Client: The target is the DUF866-domain-containing protein from Saccharomycetales.

Target sequence: MVKFLLKASAELSNVTGLEPSDTPEHPYEYTFQIECTKCRTTHDKDIQINQYEKHEISGSRGEASFVFRCKECKHEHSASILRTNEKLSTTEDSVNDKASATILEIDARGIDFLKFIPIGEFSAVGSETNTKFADIDLSEGEWYDVDEKSNDEVSIVDVSWEISRS

Starting minibinder: GDAEVAAELRRRARGLDYENYDEIEELMDRFFRVLPEKRKGKILAHLKSLGKKARRAYVGKLLRVLRLRIEHRARKAREQ

Structure prediction before any mutation:
Amino acid sequence: MVKFLLKASAELSNVTGLEPSDTPEHPYEYTFQIECTKCRTTHDKDIQINQYEKHEISGSRGEASFVFRCKECKHEHSASILRTNEKLSTTEDSVNDKASATILEIDARGIDFLKFIPIGEFSAVGSETNTKFADIDLSEGEWYDVDEKSNDEVSIVDVSWEISRS
Amino acid sequence: GDAEVAAELRRRARGLDYENYDEIEELMDRFFRVLPEKRKGKILAHLKSLGKKARRAYVGKLLRVLRLRIEHRARKAREQ
């Protein structure tokens, strides 16, 4: 079993608390490129995993967030994800500095996680106003809006994602 | 380059008829590379759902967002 961390970094202006919109009622679907560790075959389709759906592991009472069978080696592999509840936030000492957070812990058996693709929606709040911003689209690594409470411009830019082994 | 595009956007915004959806769509298409494609459809649908006062305010916000995006990309290009 291998543990991975999904980390996000971004520059935040006049917003804070950036996180995936991920609730039991509307789960975030985490999209990854993956590879089988036994035969080193990259899976030909991006896969989606959410933290609420569970799947049985064959020949076991165990379950995982994601289960697949490699077409090359025929082995069944599995992974489970856990939201850390960290958010990308700025501090008083780091206004407009790049914020970072670990978003997911990933426990994998037979799977390498190669790339995260930020499909789906994110949420954040105005730093001073608590104005709620939902439906934030980060697929191109940037997002801009106006906070109507303050009439200030808000942005999330230079978004990057890293998957690391822990 | 991108500074000239931002200046053109500001000039176009001064004469814009906020009730002319074809003109708004043309403006979005002209500066399209700064808007995510899937957001364009949602923006147009939202505009059509608003009353006149709310629509004028939203178009003003949209133009500010487009300008910010263009100016940021121009800054990034100079730094590269």

Consultant: Every structure and outcome here comes from computational prediction, and none is confirmed by experiment.

Client: The first trial is Y58V, in the binder's fourth helix. What happens?

Consultant: It ranks worse. Tyr58 has no steady contact with the target, yet with valine the binder cannot be placed reliably. The contacts do not explain why.

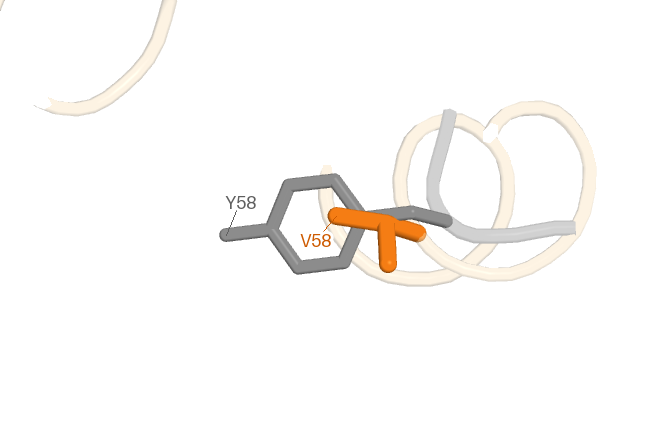
Y58V on the earlier pose, with the old side chain gray and the new orange; target residues, blue in other close-ups, are too distant to appear. Throughout, dashed lines are the polar contacts of just the one model drawn; some don't hold up in repeat predictions, and the text doesn't count them.

Client: And P36S, in a binder loop?

Consultant: That is computed to be unfavorable. Pro36 rests against the target's Glu140, and the serine variant's position is uncertain. Proline restricts the backbone, so it may help hold this loop in shape.

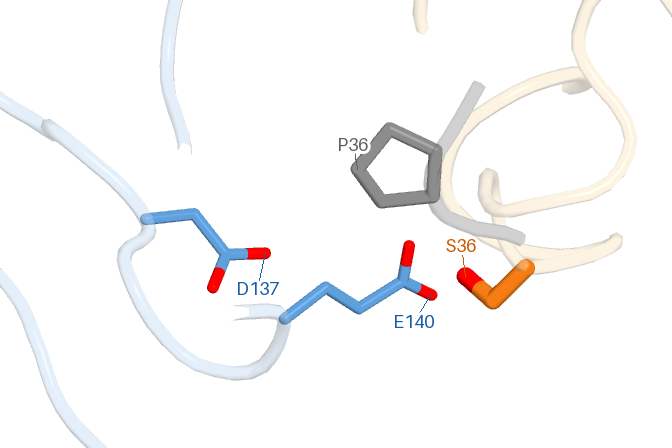
P36S on the earlier pose, with target Asp137 and Glu140.

Client: What about R69E, in the fourth helix?

Consultant: It is expected to reduce affinity. Arg69 lies against the target's Tyr144 and forms a salt bridge with its Glu142. Glutamate probably turns that attraction into repulsion, and no clear binding mode emerges.

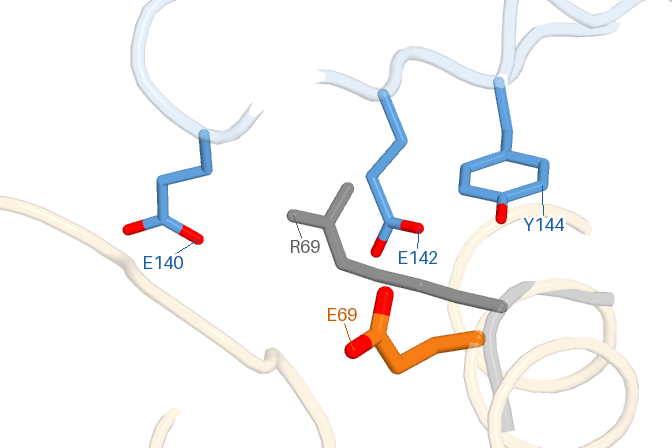
R69E on the earlier pose, with target Glu140, Glu142 and Tyr144.

Client: Next come E19D and L35F in loops, with K61A and R64N in the fourth helix.

Consultant: This ranks far better and becomes the working design. Phe35 reaches the target's Tyr144, where leucine had no steady contact. Ala61 keeps touching target Val146 but gives up lysine's salt bridge to Asp145. Asn64 hydrogen-bonds to target Glu153, replacing arginine's salt bridge and its contacts with Val146 and Asn151. Position 19 stays out of the interface.

The binder also shifts: its Arg39 now pairs with target Asp145 and Glu148, while its Arg67 loses Glu153. The aromatic contact and new charge pairs may both help, but no single replacement can take the credit.

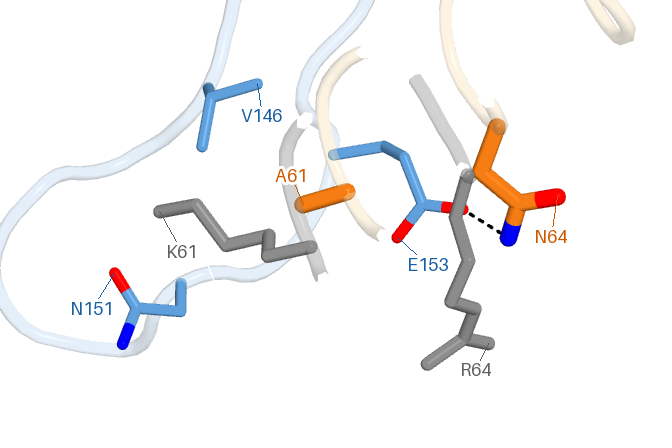
R64N and K61A, with the old binder laid onto the new pose beside target Val146, Asn151 and Glu153.

Client: What does E26Q do in the second helix?

Consultant: It is computed to be neutral and is not kept. Neither side chain makes a lasting contact with the target.

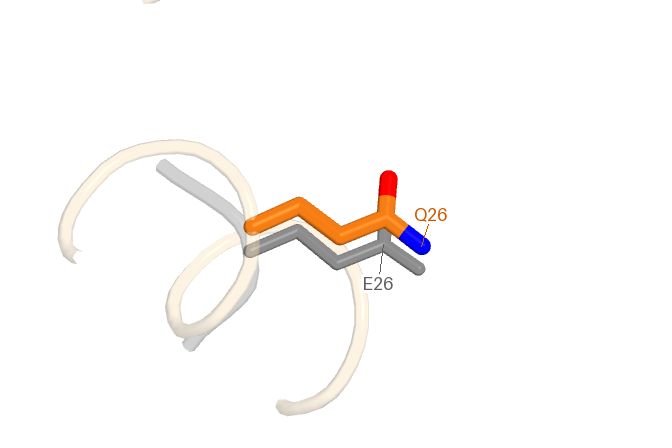
E26Q, with no target residue near enough to draw.

Client: How about Y58N, L62Y, R73N and R75H, all in the fourth helix?

Consultant: The set is computed to be strongly unfavorable, leaving no dependable pose. In the working design, Tyr58 and Leu62 cover the target's Val146, while Arg73 and Arg75 pair with its Glu142 and Asp158. Disturbing hydrophobic packing while removing those positive charges is a plausible cause.

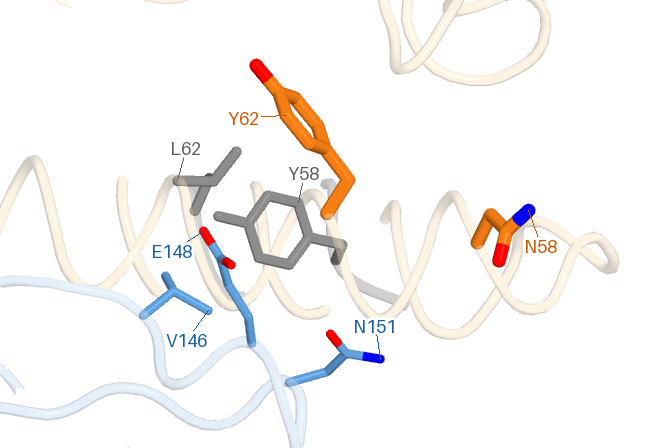
Y58N and L62Y on the earlier pose, with target Val146, Glu148 and Asn151.

Client: And H46R in the third helix, with A61K, N64I and I70Q in the fourth?

Consultant: That ranks worse. Arg46 turns a contact with target Glu148 into a salt bridge, Lys61 regains target Asp145, and Ile64 trades target Glu153 for Val146. Position 70 has no steady partner either way. However, the binder shifts and its Arg39 loses both Asp145 and Glu148, so the added charges may be competing for acids that were already paired.

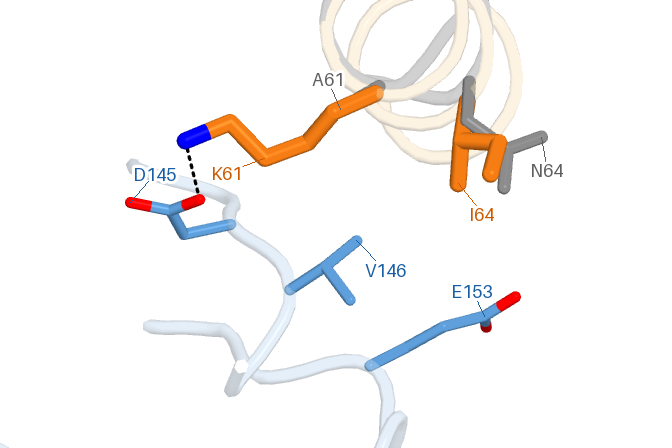
A61K and N64I, with the old binder laid onto the new pose beside target Asp145, Val146 and Glu153.

Client: What does R69F give?

Consultant: It ranks about the same, so Arg69 stays. Both side chains lean on the target's Tyr144, suggesting that in this pose packing matters more here than positive charge.

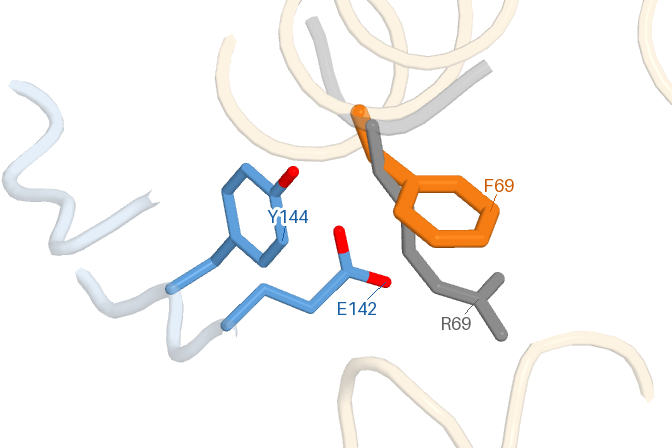
R69F, with target Glu142 and Tyr144.

Client: Now the loop replacement E37V, together with L62S, N64D and R73H?

Consultant: Together they are expected to reduce affinity. Ser62 only grazes the target's Val146, which leucine covered, and Asp64 puts a negative charge beside target Glu153, where asparagine made a hydrogen bond. His73 hydrogen-bonds to target Glu142 in place of a salt bridge, and Val37, like glutamate, finds no steady partner. Any of the three helix changes could contribute.

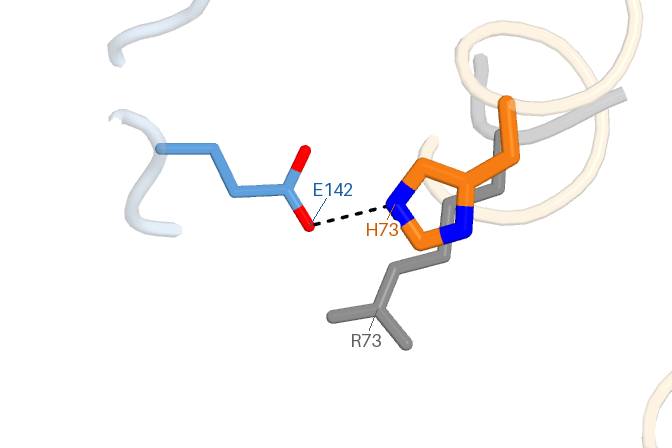
R73H, with target Glu142.

Client: And Y58T alone?

Consultant: It ranks worse. Tyr58 lies against the target's Val146 and Glu148, whereas threonine hydrogen-bonds to its Asn151. Binder His46 and Ala61 gain contacts, and Leu68 loses target Glu153. The gains apparently fall short of the lost packing.

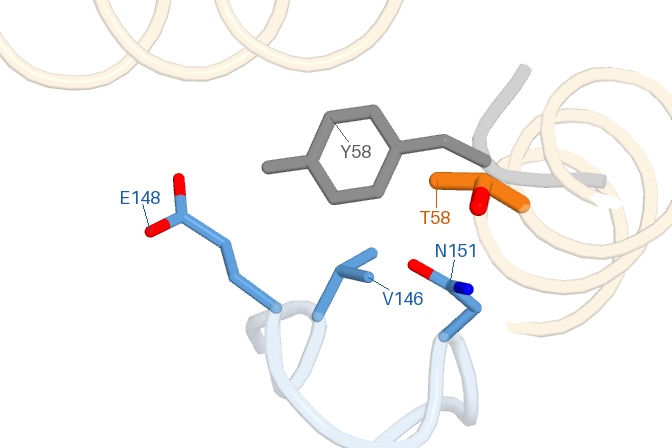
Y58T, with target Val146, Glu148 and Asn151.

Client: What about Y58H, N64R, V65K and L68N?

Consultant: That combination ranks far worse, and its placement is unresolved. It alters Tyr58 plus three binder residues that meet the target's Glu153, with Val65 also touching target Tyr144. Losing the nonpolar surfaces of Val65 and Leu68 may be costly, though this trial cannot separate the effects.

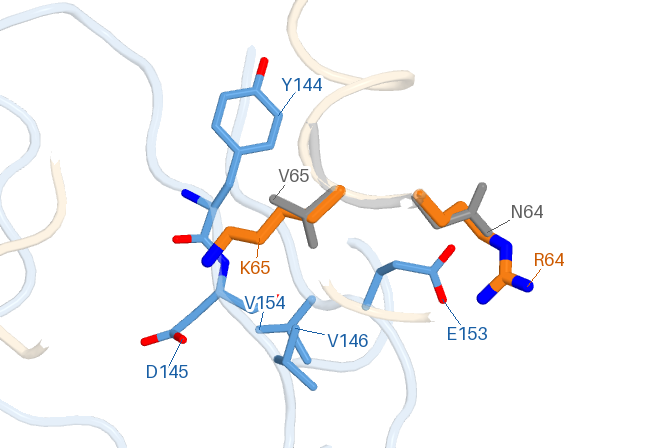
V65K and N64R on the earlier pose, with target Tyr144, Asp145, Val146, Glu153 and Val154.

Client: And V65R by itself?

Consultant: It is expected to reduce affinity sharply, and no reliable complex is predicted. Valine fits against the target's Tyr144 and Glu153. A long, charged side chain probably cannot fit that space, even with acids nearby.

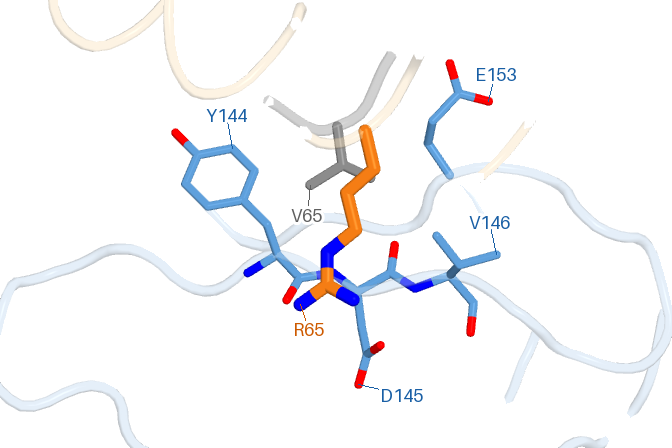
V65R on the earlier pose, with target Tyr144, Asp145, Val146 and Glu153.

Client: How do H46N, Y58S, L68D and H72F fare?

Consultant: They are computed to be highly unfavorable, with no settled pose. His46 and Tyr58 both touch the target's Glu148 in the working design. Aspartate at 68 would face target Glu153, a like charge, and phenylalanine cannot make the fourth-helix His72's hydrogen bonds to target Tyr144 and Asp158. Each is a possible cause.

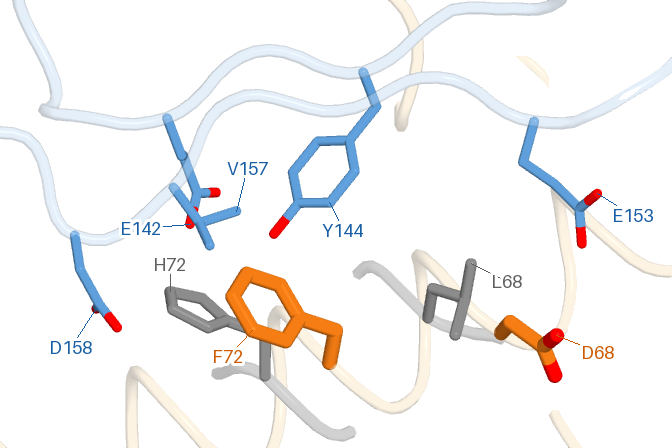
H72F and L68D on the earlier pose, with target Glu142, Tyr144, Glu153, Val157 and Asp158.

Client: Back in the loop, what about E37M?

Consultant: It is expected to enhance affinity and joins the working design. Glutamate had no steady contact, while methionine settles against the target's Asp145, although binder Arg75 loses its salt bridge to Asp158. The benefit may come from the added packing, from removing a negative charge near an acidic surface, or both.

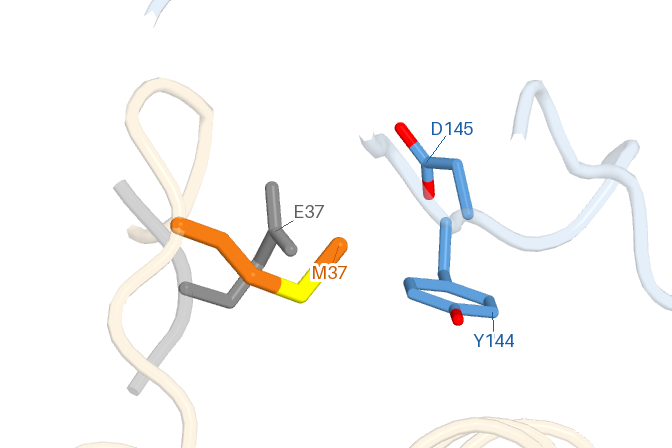
E37M, with target Tyr144 and Asp145.

Client: And Y58V on this working design?

Consultant: Here it ranks better and is kept. Valine touches the target's Asn151, giving up tyrosine's contacts with Val146 and Glu148. Binder Lys38 and His46 gain hydrogen bonds to the target backbone at Asp135 and Glu148, and Arg39 reaches target Phe133, while Leu68 leaves target Glu153.

The same replacement ranks worse in the starting design, so its effect depends on the surrounding sequence. Similarly sized threonine also ranks worse, but without Met37, so side chain and background cannot be separated in that comparison.

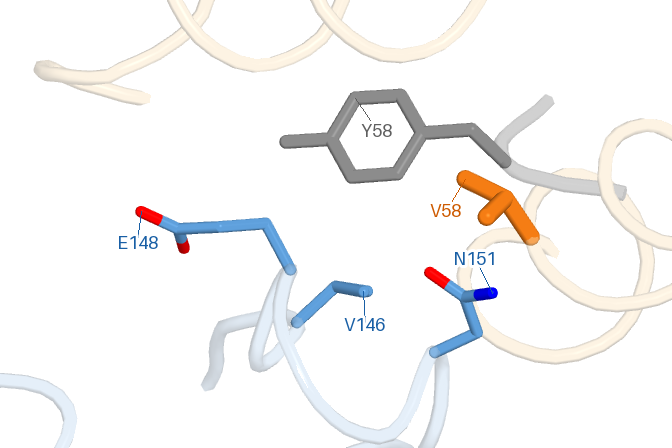
Y58V, with target Val146, Glu148 and Asn151.

Client: What happens with F35Y, K38R, V58L and A61Y?

Consultant: They rank far worse, and the binder's position becomes uncertain. In the working design, Phe35 meets target Tyr144, Lys38 engages target Glu121 and Asp135, and Val58 touches target Asn151. Ala61 sits against the target's Val146 and Asp152, where tyrosine may be too bulky, but the other replacements could share the blame.

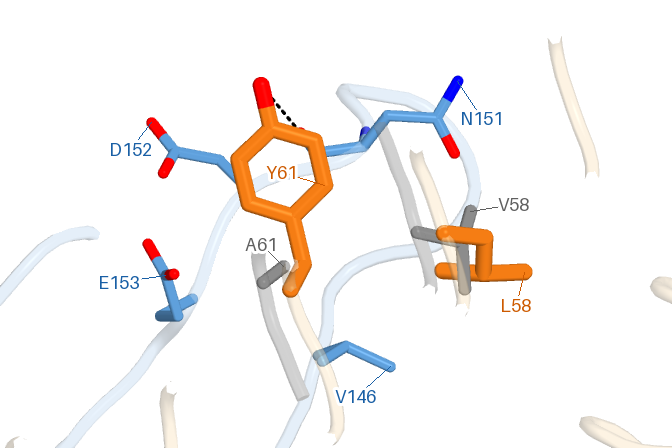
A61Y and V58L, with target Val146, Asn151, Asp152 and Glu153.

Client: Which design is best overall?

Consultant: The one carrying E19D, L35F, E37M, Y58V, K61A and R64N. It ranks far better than the start, and its interface is predicted with confidence.

Final sequence: GDAEVAAELRRRARGLDYDNYDEIEELMDRFFRVFPMKRKGKILAHLKSLGKKARRAVVGALLNVLRLRIEHRARKAREQ

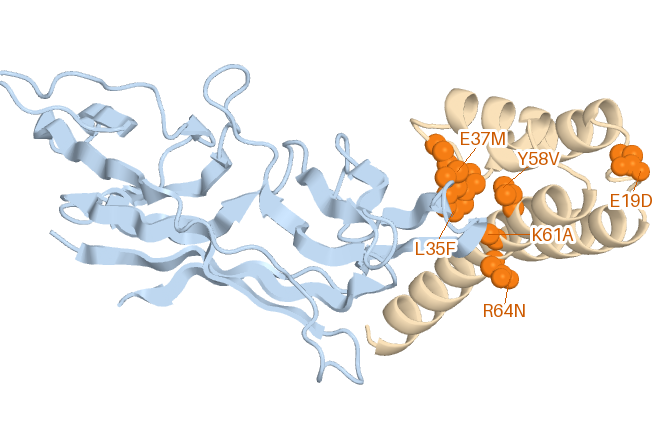
The final complex, with the target pale blue, the binder pale orange and side chains that differ from the start as orange spheres.

Client: So what does this target want from a binder?

Consultant: The predictions favor nonpolar packing over the target's strand residues Tyr144 and Val146, surrounded by partners for its many acids. On the binder, that means aromatic Phe35, small Ala61, and aliphatic Leu62 and Val65, with position 65 having the clearest individual support. Position 69 accepts arginine or phenylalanine against Tyr144. Methionine is favored at 37, and valine at 58 in the final setting.

Around that patch, binder Lys38 pairs with target Glu121, Arg39 with Asp145 and Glu148, Lys42 with Glu148, Arg73 with Glu142, and Arg75 with Asp158. The binder's His46 and His72 supply hydrogen bonds, and its neutral Asn64 lies against target Glu153.

The predictions disfavor arginine at binder position 65 and, in the starting design, serine at 36 or glutamate at 69. Combined replacements also suggest avoiding acids at 64 and 68, a bulky ring at 61, a small polar residue at 62, and extra positive charges that compete with Arg39.